The starting design was an 84-residue helical minibinder that lay against the bacterial Clp protease adapter ClpS, using mainly its third and fourth helices and the loop leading into the third.

ClpS sequence: MFNSDERLLMTAVAMPFWAGMTRPPGTEEDVEGDLSVRPADPELEEPPRYKVVLHNDDFTPMEFVVEVLQTFFYMDSEKAVQIMLAVHTQGKATCGIFTRDIAETKSHLVNEYARECQHPLLCDIDRAD

Starting binder: MSPREALISLFKDEEVVEEIYYRFKNGMTWRELSEFMRKFEKAFGMDDEEASELILLMYLEIYESEDPEEFAERMVERLEELAQ

Co-folded model of the target and the binder:
Amino acid sequence: MFNSDERLLMTAVAMPFWAGMTRPPGTEEDVEGDLSVRPADPELEEPPRYKVVLHNDDFTPMEFVVEVLQTFFYMDSEKAVQIMLAVHTQGKATCGIFTRDIAETKSHLVNEYARECQHPLLCDIDRAD
Amino acid sequence: MSPREALISLFKDEEVVEEIYYRFKNGMTWRELSEFMRKFEKAFGMDDEEASELILLMYLEIYESEDPEEFAERMVERLEELAQ
């Protein structure tokens, strides 16, 4: 079942509104140049998307993984446990898909938190295609 | 006895229920969870997905339970509701 945030995100990525090359010529004066709210232009390339991935290990407590998923990826308890179990059974699982900068930041924060708590949990990123 | 009936009977065994309850309350590492899941897989012929669904159910019901007896009652009720 999808949720509203995921639909809106995917729709926003697909919308052709970052295209507006109108030149107002310019100015508070009439216009527009930096201006217009721009849906994605069909001719503009979307930024690459990256998935944030957690990897299974033997020693991380299951409840720590649930906490990470809730804290950094805003999952409710049921979803967090589902993803934690998926990491365990499949060796790894995707926590979310983001632009590169956001995915790198989340991966770094998760790893930093895991090290502070002395758990070997590993989070990295991969291209989403 | 069907696999569902065997599973329900498991949650009527006080010693088993107490062991399960305190494993969750004390926390498990992923290795301990793997060993725990394998016990259900072997005992009831479950695959990883089915065992994962059972673990999820136990996790959710244990969070709502004050003691092993309440946990057992909740699990029996839920498993009986899933009868078809």

All structures and binding effects described here were computed, not measured.

The binder's Met28, Trp30 and Arg31 made backbone hydrogen bonds to the target's Met62, Thr60 and Asp58, respectively. The Trp30 side chain sat among target residues including Asn56, Asp57, Val65, Met84, Val87 and His88, with binder Leu33 beside it. The fourth helix lay along the target's Glu78, Val81, Gln82 and Leu85. Each step was compared with the reference, meaning the best design up to that point.

The first step, W30L+L33N, had a strongly negative predicted effect. Binder Trp30 had filled the central pocket and Leu33 had covered the target's Met62 and Met84, but the variant could not be placed with confidence. Putting a polar asparagine against those methionines may have been costly, although this step alone could not separate the replacements.

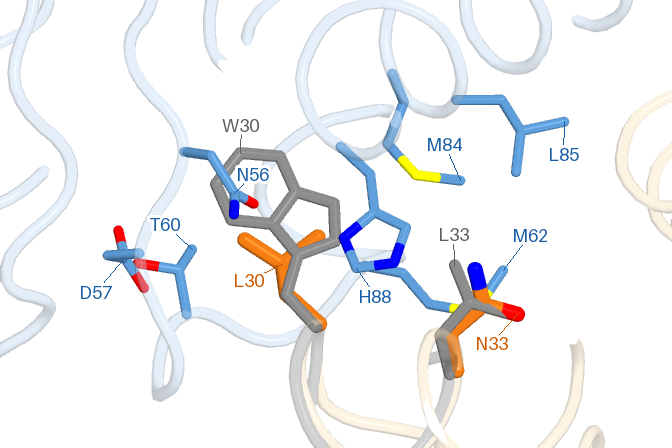
W30L+L33N laid onto the earlier pose near target Asn56, Met62, Met84 and His88, with old side chains gray, new ones orange and target residues blue. Dashes in these pictures mark polar contacts in a single prediction; the text goes by what most predictions agree on, which may be fewer bonds.

For D48P, the predicted effect was negative. Asp48, in the binder's fourth helix, had only grazed the target's Thr89, and proline made no lasting contact. Binder Ser52 also lost its hold on target Leu85, so proline, which lacks a backbone hydrogen-bond donor, may have disturbed the helix.

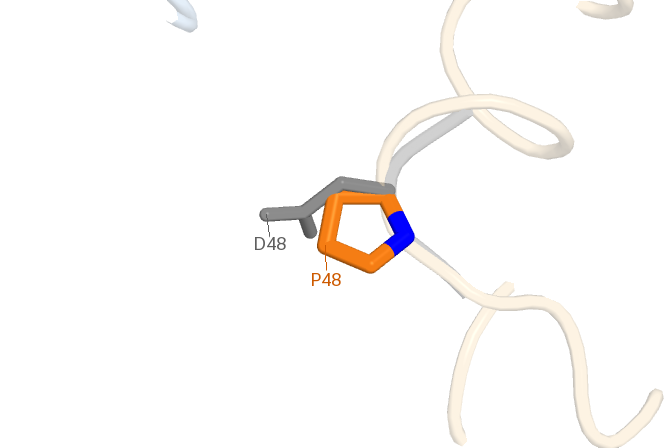
D48P with the old binder laid onto the new pose and no target residue close enough to draw.

W30L alone had a positive predicted effect and became the reference. Leucine kept the backbone bond to target Thr60 and touched Asp57, Met62 and Val65, giving up tryptophan's reach to the far pocket wall. As the pose shifted, binder Thr29 hydrogen-bonded to the target's Asp58 backbone, Tyr59 bonded to target Glu63, and Met37 met target His88. The smaller side chain may have let the binder settle better. This result also implicated L33N in the earlier loss.

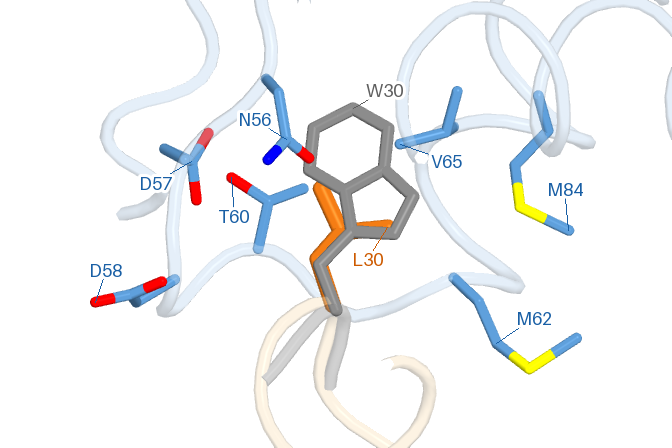
W30L among target Asn56, Asp57, Asp58, Thr60, Met62, Val65 and Met84.

Next came R23Q+Y63H, whose predicted effect was positive, and both replacements were carried forward. Position 23, in the binder's second helix, had no steady target contact before or after. In the fourth helix, His63 made a hydrogen bond to the target's Glu63 that tyrosine had not, and binder Leu30 gained target Met84. These contacts offered a plausible explanation, but neither replacement was tried alone.

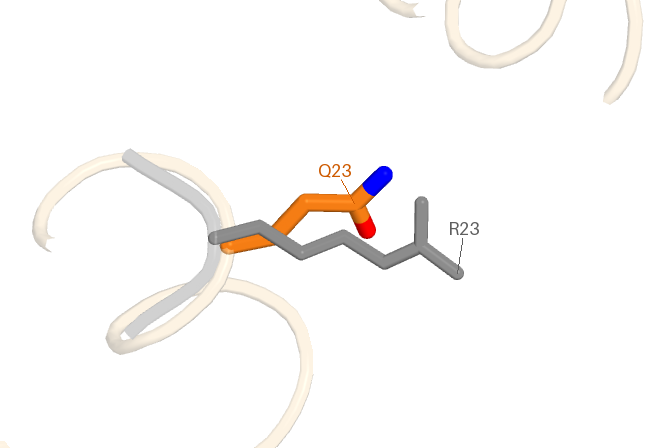
R23Q, with no target residue near enough to be drawn.

With L30F+S34G the predicted effect was positive, and this variant became the reference. Binder Phe30 kept the backbone bond to target Thr60 and, unlike leucine, reached Asn56, Asp58, Val87 and His88, though it left Met62. Glycine at binder position 34 gave up serine's hydrogen bond and most of its contact with target His88. Binder Leu33 now touched that histidine, while Met37 moved from it to target Thr89. Phenylalanine may have filled the pocket without tryptophan's bulk, but its share of the gain was not isolated.

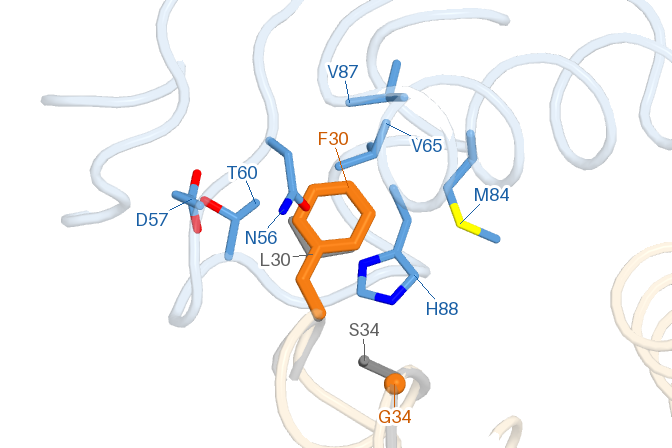
L30F+S34G near target Asn56, Asp57, Thr60, Val65, Met84, Val87 and His88, with the old binder laid onto the new pose.

M28E+R31K produced a large negative predicted effect. Binder Met28 and Arg31 had supplied both backbone bonds and packing at the target's Met62 and Asp58, respectively, and the variant had no reliable pose. Lysine preserved arginine's charge, whereas glutamate brought a new charge beside a nonpolar methionine. That made M28E the likelier cause, though an unproven one.

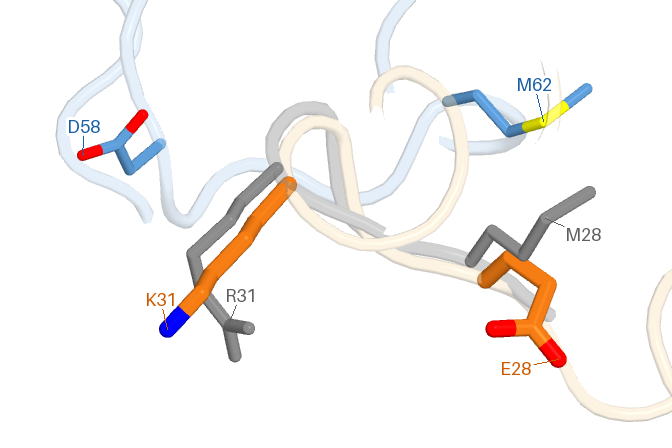
M28E+R31K laid onto the earlier pose beside target Asp58 and Met62.

The predicted effect of S52L was strongly negative. In the binder's fourth helix, serine had rested against target Leu85, and leucine touched both Leu85 and Thr89. However, the pose moved and binder Leu33 lost target Met84. The larger side chain probably wedged apart surfaces that had fitted closely.

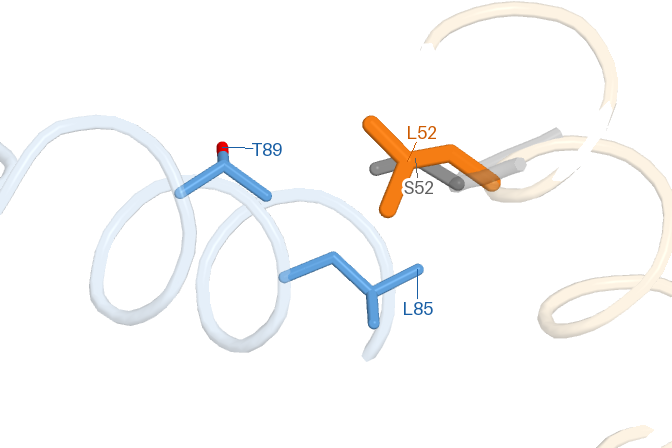
S52L beside target Leu85 and Thr89.

F30H+L56F was also sharply negative in its predicted effect. Binder Phe30 had occupied the pocket and Leu56 had lain against target Glu78, Val81 and Gln82, but no dependable pose remained. Histidine may have been too polar for the pocket's hydrophobic wall, or phenylalanine too bulky at position 56.

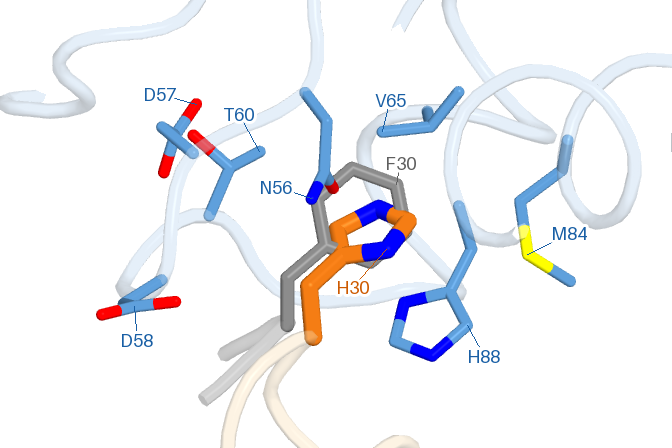
F30H among target Asn56, Asp57, Asp58, Thr60, Val65, Met84 and His88.

For F24V+L56K, the predicted effect was neutral, and the reference stayed. Phe24, in the binder's second helix, had leaned on target Met62, whereas valine only brushed Met62 and Glu63. Binder Lys56 kept leucine's partners, presumably through its long aliphatic stem, and added a salt bridge to target Glu78. Either both changes mattered little or they offset each other.

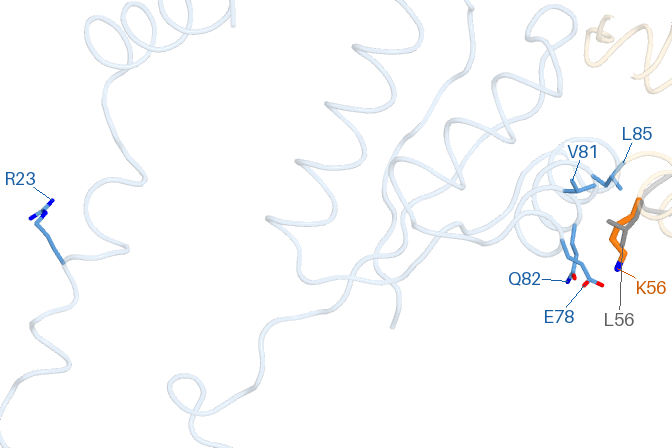
L56K with target Arg23, Glu78, Val81, Gln82 and Leu85.

L82D had essentially no predicted effect and was not kept. Neither side chain at this position in the binder's fifth helix held a steady contact with ClpS, which probably explained why so different a chemistry was tolerated.

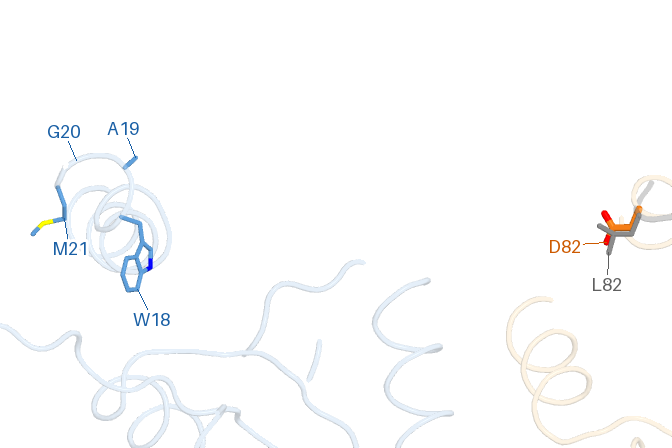
L82D with target Trp18, Ala19, Gly20 and Met21.

F24I+R78L likewise gave a neutral predicted effect and was set aside. Binder Ile24 lost phenylalanine's contact with target Met62 and just grazed Glu63, and binder Leu33 also lost Met62. Position 78, in the binder's fifth helix, stayed clear of the target. Together with the valine variant, this suggested that the ring at position 24 was dispensable.

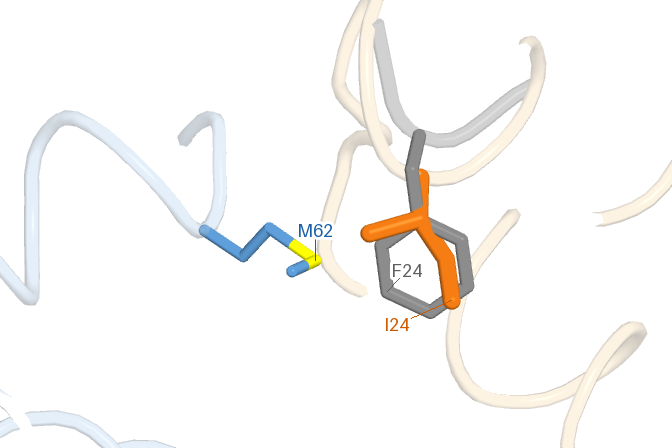
F24I beside target Met62.

The predicted effect of Y59R was neutral, leaving the reference in place. Tyr59, in the binder's fourth helix, had touched target Met62, Glu63 and Val81 and hydrogen-bonded to Glu63. In a shifted pose, arginine formed a salt bridge with Glu63 and kept Val81 but lost Met62. The charge pairing may have merely compensated for lost packing.

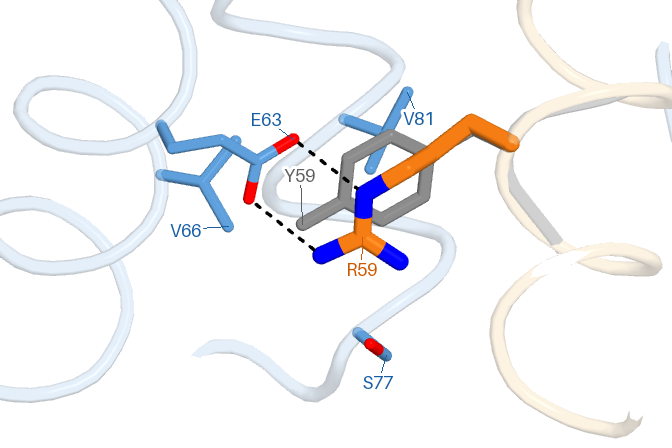
Y59R near target Glu63, Val66, Ser77 and Val81, with the old binder laid onto the new pose.

L33F+E53D had a markedly negative predicted effect. Binder Phe33 retained leucine's contacts with target Met62, Leu85 and His88 but lost Met84, while Asp53 brushed target Trp18, where glutamate had held no steady contact. The pose moved, separating binder Ser52 and Ile55 from target Leu85, and Leu56 from target Glu78. An oversized ring at position 33 could have levered the fourth helix away.

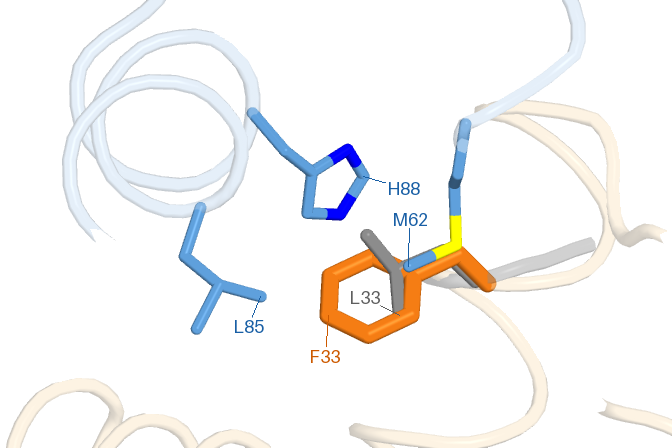
L33F near target Met62, Leu85 and His88, with the old binder laid onto the new pose.

With T29I the predicted effect was neutral, so threonine stayed. This binder loop residue had hydrogen-bonded to the target's Asp58 backbone and touched Phe59. Isoleucine lost the bond but lay across target Phe59, Thr60 and Pro61, while binder Arg31 gained a salt bridge to Asp58 and contact with Phe59. The exchange appeared roughly even.

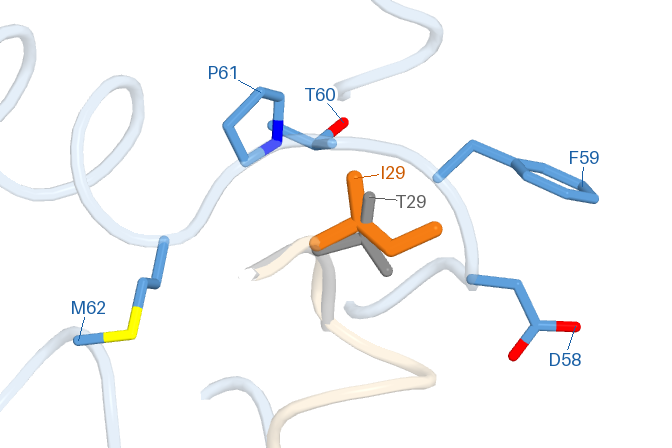
T29I alongside target Asp58, Phe59, Thr60, Pro61 and Met62.

E53D+I55V showed no appreciable predicted effect and was not adopted. Binder position 53 had no steady contact in either form, and Val55 touched target Leu85 as isoleucine had, although the pose shifted and binder Met37 lost target Thr89. Because E53D was tolerated here, L33F looked the more likely cause of the earlier loss.

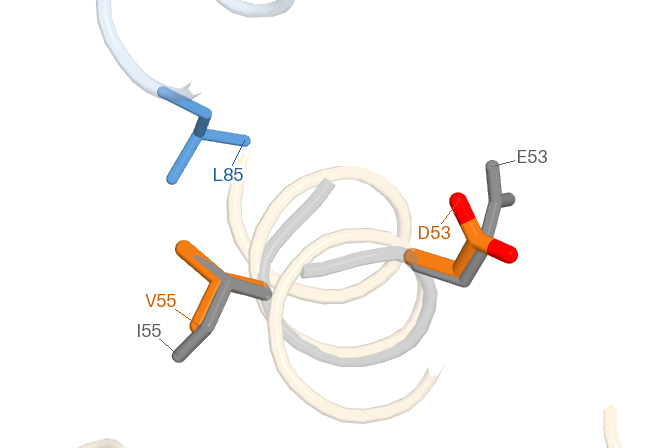
E53D+I55V near target Leu85, with the old binder laid onto the new pose.

For E50R, the predicted effect was neutral. Glu50, in the binder's fourth helix, had no lasting partner on ClpS, while arginine reached target Met10 in a shifted pose. That contact, outside the main site, apparently added little, and the reference was unchanged.

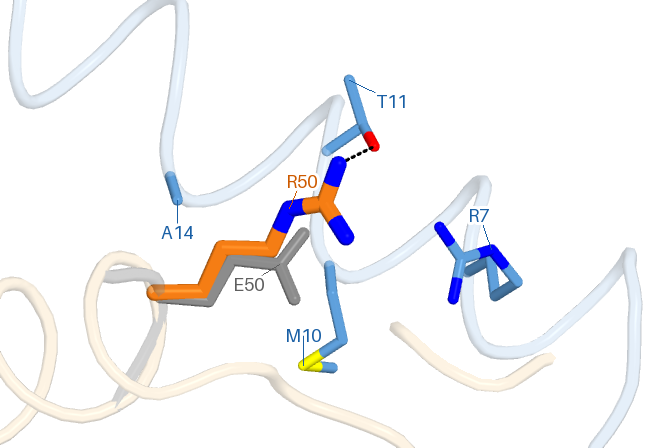
E50R near target Arg7, Met10, Thr11 and Ala14, with the old binder laid onto the new pose.

The best design overall was the one obtained with L30F+S34G, which carried R23Q+W30F+S34G+Y63H relative to the start. Its predicted gain over the starting design was large and its modelled interface was confident, although the hydrogen bond from binder His63 was no longer among its contacts.

Final binder: MSPREALISLFKDEEVVEEIYYQFKNGMTFRELGEFMRKFEKAFGMDDEEASELILLMYLEIHESEDPEEFAERMVERLEELAQ

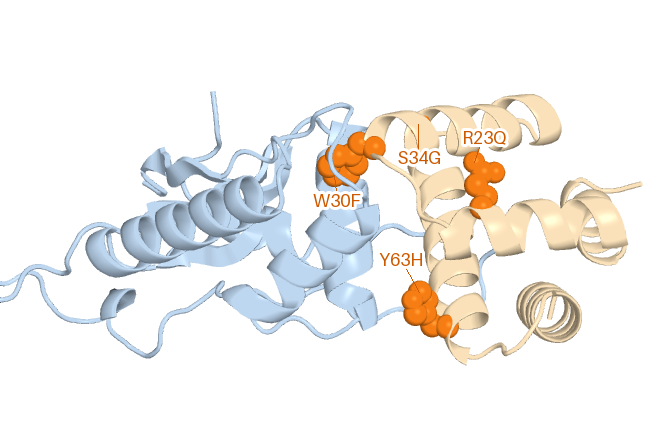
The whole final complex, with the target pale blue, the binder pale orange and side chains that differ from the start as orange spheres.

For this target, the predictions favored a hydrophobic anchor at binder position 30, in the pocket formed by the target's Asn56–Thr60 loop, Val65, Met84, Val87 and His88. Leucine outperformed tryptophan, and phenylalanine paired with Gly34 did best. Backbone bonds from binder residues 28, 30 and 31 framed that anchor. Beside it, the predictions favored leucine at position 33 over the target's methionines and a small residue at 52 against target Leu85. Binder positions 55, 56 and 59 completed the interface, accepting isoleucine or valine, leucine or lysine, and tyrosine or arginine, respectively.

The predictions argued against added bulk at binder position 52, proline at 48, and probably asparagine or phenylalanine at 33. M28E+R31K and F30H+L56F were disfavored as pairs. New salt bridges to the target's Asp58, Glu63 or Glu78 came with no net predicted gain, so a close fit around the pocket appeared to matter more than added charge pairing.